# Side-chain swaps in a minibinder for the endonuclease EndA

A phenylalanine on a target helix, directly beside an aspartate, marked the site covered by the starting design. The target was the tRNA-splicing endonuclease (EndA) of Methanosarcina mazei, and the binder was an 81-residue helical miniprotein. All structures and effects on binding here were a prediction model's estimates, presumably sensible but never measured.

Target sequence: MNLLKTQLKGDRVLAGKEAVAELYKTGYFGRPKDDGLELSLVEAAYLQSRGKLDIELEGKLLGFRAFFEQASLRQQNFELKYIVYKDLKERGYYVQPSAADFRVYPRGSHPGKSAAKIFVHVLSERQPLSVKLLQESVASAENVHKQFILAVVDEESDLTFYEIKSASPKGEMPEPFPAVKADATFLEDRVIAWDAEASGALYSRGFYGKMLDPERLQLSLVESLYLFSRGVIVVRDRKGKIFSFDEFVEKASEIEGSFLRKYSAYKALRDSGHVVKTGFKFGTHFRVYRKVESIEKIPHSEYLVNVIPEDYEFRLPVMSGAVRLANSVRKRMLFAVEKGEEVEYLDIGRVKM

Starting binder: SPEVQEEIQKLLKEIQDLAKRAQEMGDPRAARLVQFLARAIKLFLERLLETGDELLLELAKQFIKRLEQRVKQLEQQAEEG

The two are predicted to dock like this:
């Protein structure tokens, strides 16, 4: 049986018209052109490894090793893309390489039956992942109603897949009570509210802070600024002088690294109707509740949240650890991306393909 | 009171003007801080409209004065550097 002859040119492998019938119509490999079939480098490597075609460069037949080395020089991350392409093909997916990495059809579907529903981007665990580029990729996929999946290849060539979505979390809590003139004092690294009635209402109805005793409420710095900015509390120093917002922010920033970034997410989550508490026990900035009806029966929180700047670059082992921890406690992992005073959310979860 | 409402509108305009001056600086971090502080004072004034508490009005005036001093300092640094 004669194998299909093909030619390596640039970052493509070109085959004659007979390849359309043998490869495209039977398996949807490549892209039909006027004079034949154009294959991506990963498709060509996969088909060569299965004995479906021969590849020539400048009249010389290339074996698999020689072609693989040529492809590696011609395409960034070729080795990682081949590993992912081969795995998805062996799982039974139809996979279409594109200018992005891959368009993938759901199980039981193919190009002749439906549109591709999944975009897959390929990275090594060692490569940084720009949050800005990630947000753009996710938005592009969502604009055309596609799922976005990140395929991470580790040093042993094992694959982990993450689904990444934009999110707009909304809670069901009513507006906080106005407790005008509840006096509070900034002491060391936290704030104490002194008024028993206001403290009780803030704790039992707003789920702010923690009662220091039956009459006094201890507040975190983000909780304090939120309530202070709304006139619910007035914050004083030890000498009784009322903080300005500038003075409060300056002192809080000396105590907490990235205070304003953390606060922007706190405010956004509270403003959208959530109860927000420290996530320290989970290694995150916040744990977030969609609704809490009483202090005596607190439900499981729905989200863990980490706040990141818009120019952030994920280190994939750190991202993987955060996502794994959230899953182990049955929560969603959100990354709150600070853009000025606005916040955009990425929901990152591990999925099985 | 109509007199309090008129004064609050004047203060809101002052805050808006300070935030606009911050946007015209060449320092994005300074502009973001000033806009954050201006929004905090605005929310405080909106609370005053709901409650009519004259203490909040006096505090808002003090906060605006401090913000104006901060904006002047930042503008002066931008001209020197």
């Amino acid at each position: 049986m004669n194998l299909l002859k093909t030619q390596l040119k640039g970052d493509r492998v070109l085959a004659g018209k007979e390849a359309v019938a043998e490869l495209y119509k039977t398996g949807y490999f490549g892209r039909p052109k006027d004079d034949g079939l154009e294959l991506s480098l990963v498709e060509a490597a996969y088909l060569q490894s299965r004995g479906k075609l021969d590849i020539e460069l400048e009249g010389k037949l290339l074996g698999f090793r020689a072609f693989f080395e040529q492809a590696s020089l011609r395409q960034q991350n070729f080795e990682l893309k081949y590993i992912v392409y081969k795995d998805l093909k062996e799982r039974g997916y139809y996979v279409q390489p594109s200018a992005a990495d891959f368009r993938v059809y759901p199980r039981g579907s193919h190009p002749g039956k439906s549109a591709a529903k999944i975009f897959v981007h390929v990275l090594s665990e060692r490569q940084p992942l720009s949050v800005k580029l990630l947000q753009e990729s996710v938005a592009s996929a969502e604009n055309v109603h596609k799922q976005f999946i990140l395929a991470v290849v580790d040093e042993e060539s094992d694959l982990t897949f993450y689904e990444i979505k934009s999110a707009s979390p909304k809670g069901e809590m009513p507006e906080p009570f106005p407790a005008v003139k509840a006096d509070a004092t900034f002491l060391e690294d936290r704030v104490i509210a002194w008024d028993a009635e206001a403290s009780g209402a803030l704790y039992s109805r707003g789920f702010y802070g923690k009662m220091l005793d039956p009459e006094r409420l201890q507040l975190s710095l983000v909780e304090s600024l939120y309530l202070f900015s709304r006139g619910v509390i007035v914050v004083r120093d030890r000498k009784g002088k009322i903080f300005s917002f500038d003075e409060f922010v300056e002192k809080a920033s000396e105590i907490e690294g990235s205070f304003l970034r953390k606060y922007s997410a706190y405010k956004a989550l509270r403003d959208s109707g959530h109860v927000v508490k420290t996530g320290f026990k989970f290694g995150t900035h916040f744990r977030v509740y969609r609704k809490v009806e009483s202090i005596e029966k607190i439900p499981h929180s729905e989200y863990l949240v980490n706040v990141i700047p818009e120019d952030y670059e994920f280190r994939l082992p750190v991202m993987s650890g955060a996502v794994r921890l959230a899953n182990s406690v049955r929560k969603r992992m959100l990354f709150a991306v600070e853009k000025g005073e606005e916040v955009e959310y990425l929901d990152i979860g591990r999925v099985k393909m | 009171s109509p007199e309090v409402q008129e004064e609050i509108q004047k203060l809101l305009k002052e805050i808006q003007d300070l935030a606009k001056r911050a946007q015209e600086m060449g320092d994005p971090r300074a502009a973001r801080l000033v806009q954050f502080l201006a929004r905090a004072i605005k929310l405080f004034l909106e609370r005053l409209l709901e409650t009519g508490d004259e203490l909040l009005l006096e505090l808002a005036k003090q906060f605006i004065k401090r913000l104006e001093q901060r904006v002047k300092q930042l503008e002066q640094q931008a001209e020197e550097g």

That phenylalanine, target F245, was surrounded by L37, A40, I41 and F44 from the binder's second helix and F63 from its third. Nearby, binder F36 lay against target L225, L260 and Y263. Salt bridges joined binder R66 and R70 to target D246, binder R39 to target E341, and binder D53 to target K181. Each step altered the current lead, the best design up to that point.

Step 1. R47Y ranked lower than the starting design and was dropped. In helix 2, the arginine had hydrogen-bonded to the backbone of target P178 and rested against target R230. With tyrosine, the binder could not be placed reliably, perhaps because a rigid ring was a poor substitute for a long, flexible side chain.

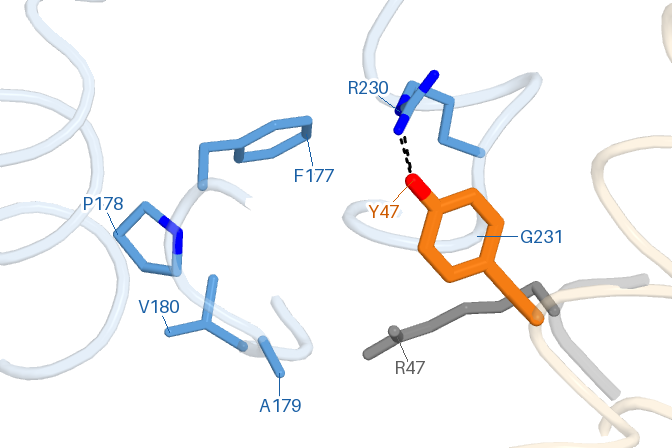
R47Y near target P178 and R230, with the old side chain gray, the new one orange and target residues blue. Only one of the repeated predictions is pictured each time, with dashes for its possible hydrogen bonds; the text goes by what most predictions agree on, which may be fewer bonds.

Step 2. L43E/E50Y was predicted to bind far better and became the current lead. Both swaps were in helix 2. Binder L43 had only grazed target S229 and K267, whereas E43 formed a salt bridge with that lysine. Position 50 made no lasting contact before or after, so the new charge pair was the likelier cause, although neither swap was tested alone.

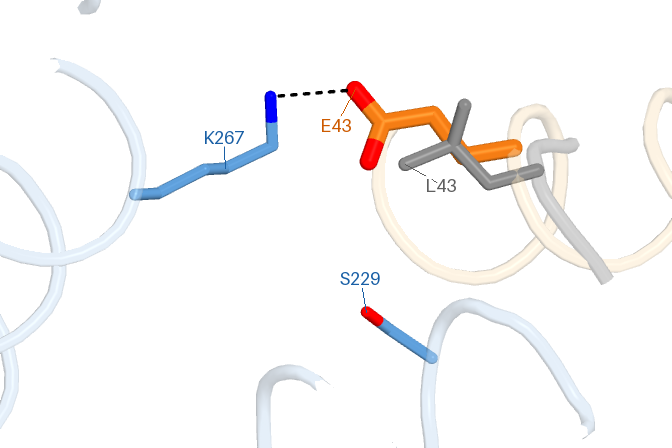
L43E beside target S229 and K267.

Step 3. A40V/K42R/F44L/E46W/R47K, all in helix 2, was computed to be favorable and was carried forward. Binder V40 kept alanine's contact with target F245 and also reached target L225, while R42 gained a salt bridge to target E341. Binder L44 retained the backbone hydrogen bond to target S229, K47 lost arginine's hydrogen bond to the backbone of target R230, and W46 found no steady partner. Fuller hydrophobic packing and the added charge pair were plausible contributors, but their effects could not be separated.

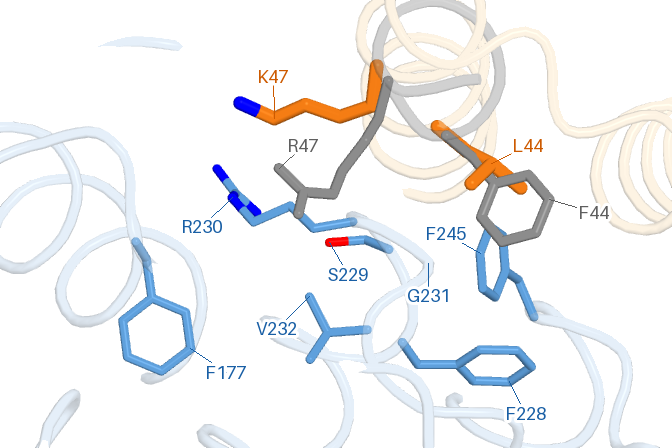
F44L and R47K with target S229, R230 and F245.

Step 4. L44F left the ranking essentially unchanged, so leucine stayed. Both side chains lay against target S229 and F245, and both allowed the hydrogen bond to S229, which used only backbone atoms. The aromatic ring apparently added little.

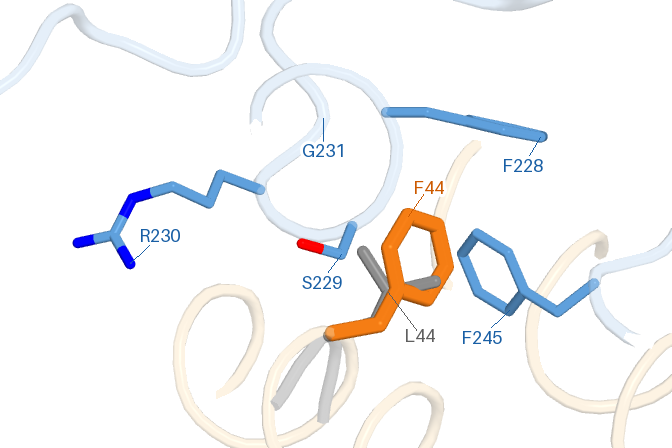
L44F next to target S229 and F245.

Step 5. R42K/W46E/L67Y ranked far lower and was discarded. No dependable bound arrangement emerged. Of the replaced residues, only R42 had held a steady contact, its salt bridge to target E341. Losing that bridge might have mattered, or tyrosine at position 67 might have disturbed helix 3, but the contacts could not settle the cause.

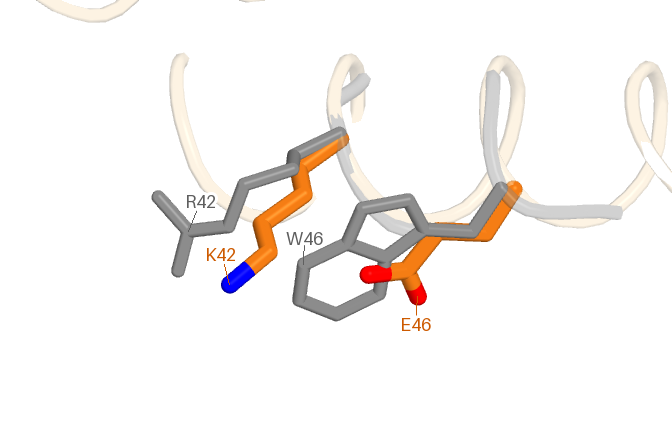
R42K and W46E, with the old binder overlaid on the new pose and no target residue near enough to draw.

Step 6. F36L/R42I/D53W was computed to be strongly unfavorable and was not kept. The binder's placement again became uncertain. Its F36 had nestled among target L225, V249, L260 and Y263, while R42 and the loop residue D53 had paired with target E341 and K181, respectively. Shrinking the hydrophobic anchor or removing either charge could have contributed.

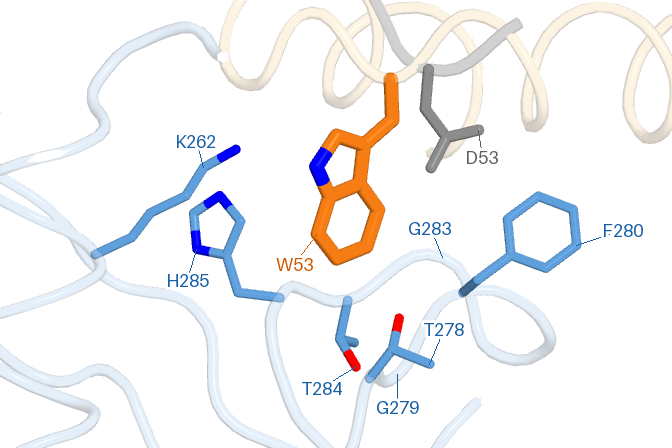
D53W, with the old binder overlaid on the new pose, near target K262, F280 and H285.

Step 7. V4I/V40I/L55F ranked higher, giving a new current lead. In helix 3, L55 had only brushed target K181, but the larger F55 lay against both K181 and I242 of the target. Binder I40 brought an extra carbon to the same partners as valine, target L225 and F245, and position 4 in helix 1 stayed out of the interface. Greater burial of nonpolar surface at 40, 55 or both was a reasonable explanation.

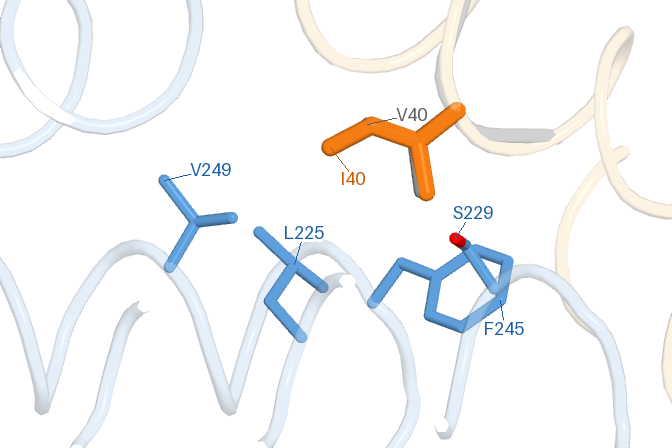
V40I among target L225, S229, F245 and V249.

Step 8. With R70Q alone, the design was predicted to bind far worse, and arginine was retained. This helix 3 residue had formed a salt bridge with target D246, which neutral glutamine could not reproduce. The variant had no trustworthy pose to inspect, but the result suggested that positive charge was useful near this acidic patch.

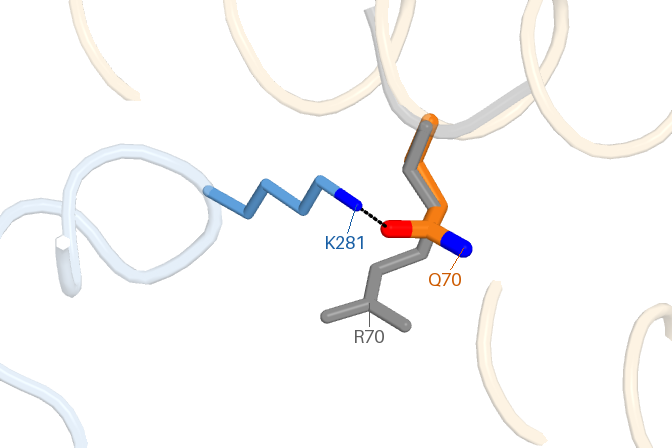
R70Q, with the old binder overlaid on the new pose, near target K281.

Step 9. V34I/L44F/K47R ranked about level with the current lead and was set aside. Binder R47 gained hydrogen bonds to the backbone of target F177 and R230, while F44 lacked the backbone bond to target S229 and E43 lost a salt bridge to target R230. Position 34 in helix 2 had no stable contact either way. Gains and losses may have cancelled.

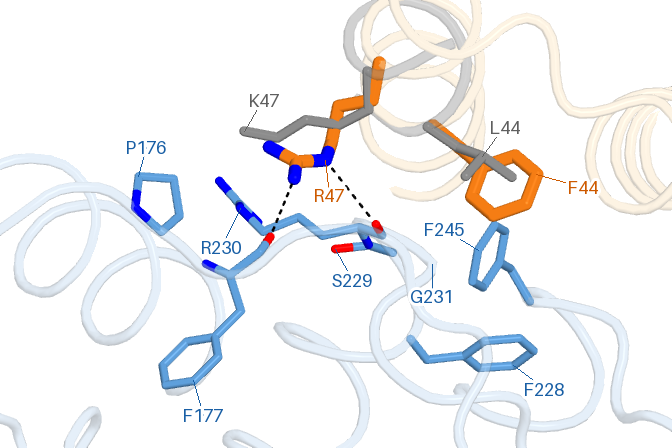
L44F and K47R with target F177, S229, R230 and F245.

Step 10. R39L/K47R ranked far lower, leaving the current lead in place. In helix 2, R39 had hydrogen-bonded to the backbone of target G340 and leaned on E341; leucine, whose side chain cannot donate such a bond, met target K267 instead. Binder R47 made only glancing contacts, and binder D53, F55 and L56 all lost their packing against target K181. The damage therefore seemed to extend beyond the swapped positions.

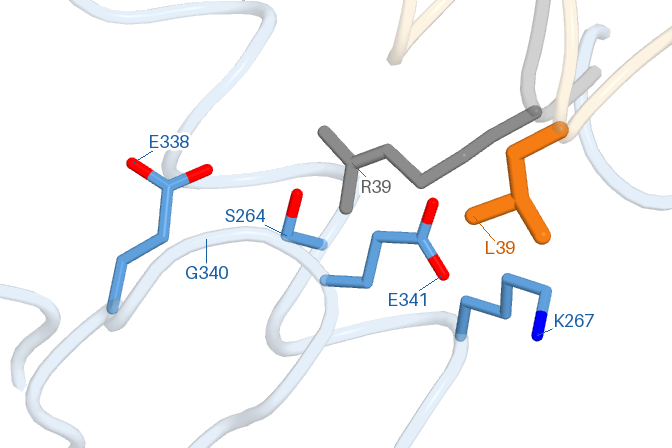
R39L near target K267, G340 and E341.

Step 11. K47R by itself made no appreciable difference to predicted binding and was not adopted. Either residue lay against target R230 despite their shared positive charge, and arginine added a hydrogen bond to its backbone. This implicated R39L, alone or in combination with K47R, in the preceding drop.

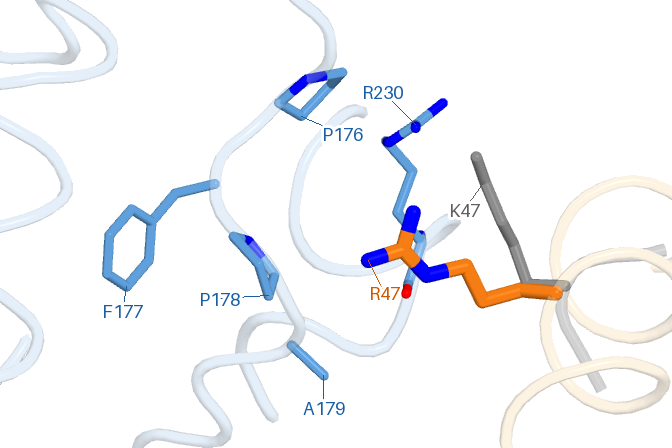
K47R beside target F177, P178 and R230.

Step 12. L33I/K47R was computed to be slightly favorable, and both swaps entered the current lead. In helix 2, I33 gave up leucine's faint contacts with target V249 and L260, while R47 sat against target R230 much as lysine had. Binder I40 picked up target S229, but it had also done so in step 11, so the contacts did not explain the small gain. Binder R70 also lost its bridge to target D246, suggesting that this pairing alone did not account for step 8.

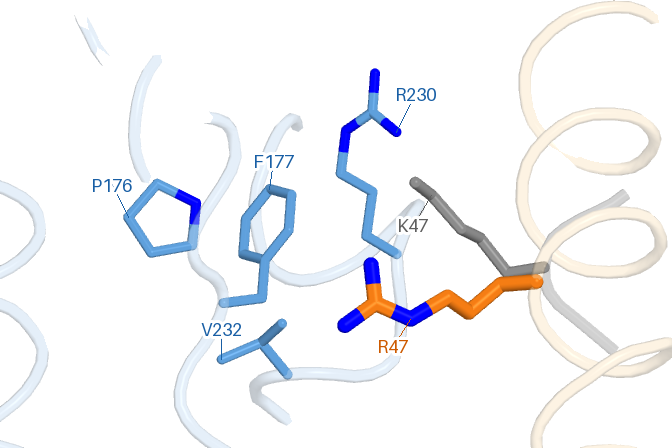
K47R with target F177, R230 and V232.

Step 13. R39L/L44F was predicted to bind about as well as the current lead, which stood. Binder F44 kept leucine's contacts. L39 lost arginine's hydrogen bonds to target S264 and the E341 backbone, and binder R42 lost its bridge to E341. That these losses cost so little argued against either arginine being indispensable.

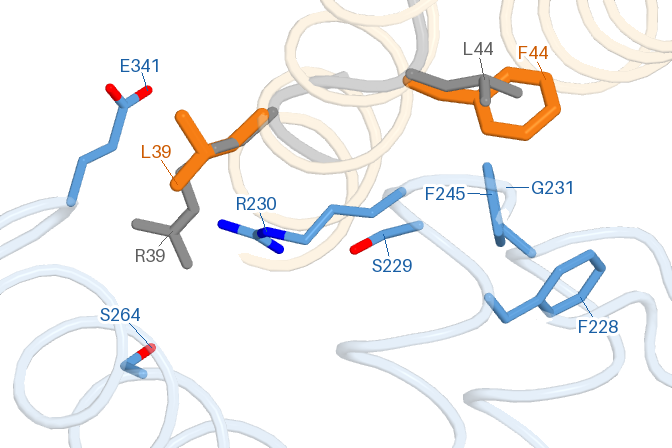
L44F and R39L with target S229, F245, S264 and E341.

Step 14. Q35R/R39L produced no clear change in rank and was not carried forward. Position 35 in helix 2 only skimmed target E341 with either side chain. Binder L39 rested on E341 without arginine's hydrogen bonds, and the R42 bridge vanished again. The added arginine offered no visible replacement for those interactions.

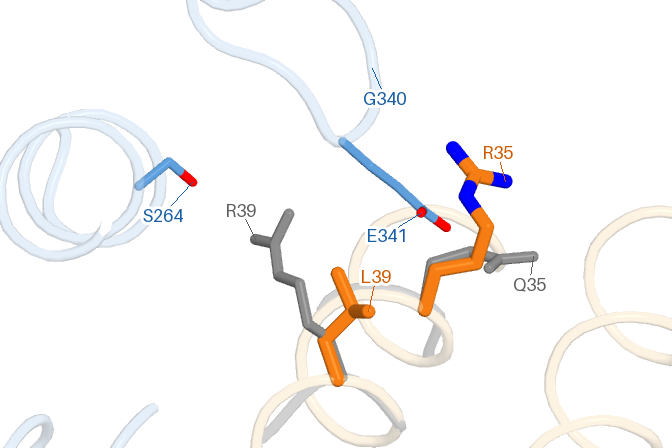
R39L and Q35R near target S264, G340 and E341.

Step 15. R29M/R39L/L49M was predicted to bind worse and was rejected. Positions 29 and 49 in helix 2 had no persistent target contacts before or after, and L39 again gave up the hydrogen bonds. Binder L44 and L56 lost packing against target S229 and G231, respectively. Since R39L had been tolerated in steps 13 and 14, the methionines may have acted indirectly.

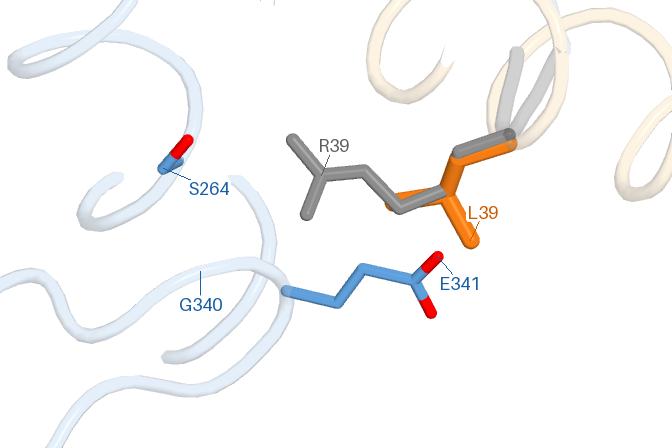
R39L beside target S264, G340 and E341.

The best design overall came from step 12 and ranked far higher than the start, with a confidently predicted interface. It carried V4I/L33I/A40I/K42R/L43E/F44L/E46W/E50Y/L55F, with position 47 back at its original arginine.

Final binder: SPEIQEEIQKLLKEIQDLAKRAQEMGDPRAARIVQFLARIIRELLWRLLYTGDEFLLELAKQFIKRLEQRVKQLEQQAEEG

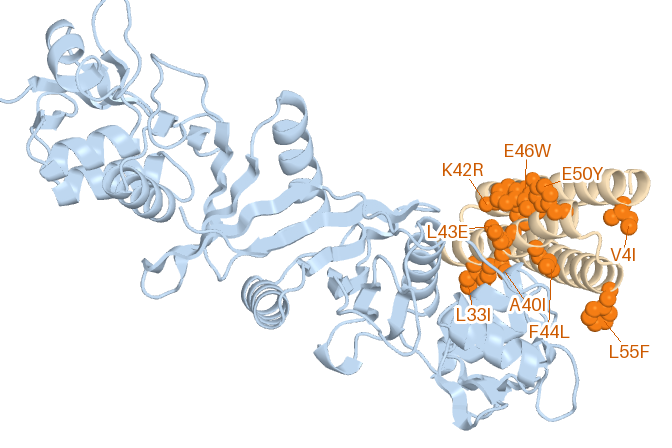
The final complex, with the target pale blue, the binder pale orange and side chains that differ from the start as orange spheres.

The predictions favored a hydrophobic face around target F245 and L225, built from binder F36, L37, I40, I41, L44 and F63. Higher-ranking designs had a branched side chain larger than alanine at 40 and phenylalanine at 55, though both arrived with other swaps. Position 44 accepted leucine or phenylalanine.

Around that face, the predictions favored complementary charge: binder E43 for target K267 and R230, binder D53 for target K181, and binder R66 and R70 near target D246. Arginine was the safer choice at 39 and 42, although the value of its contacts depended on context, and either arginine or lysine served at 47. The swaps to avoid were R47Y and R70Q, each computed to be unfavorable alone, and, less certainly, shrinking F36 or replacing R42, D53 or L67, which ranked lower only as parts of combinations.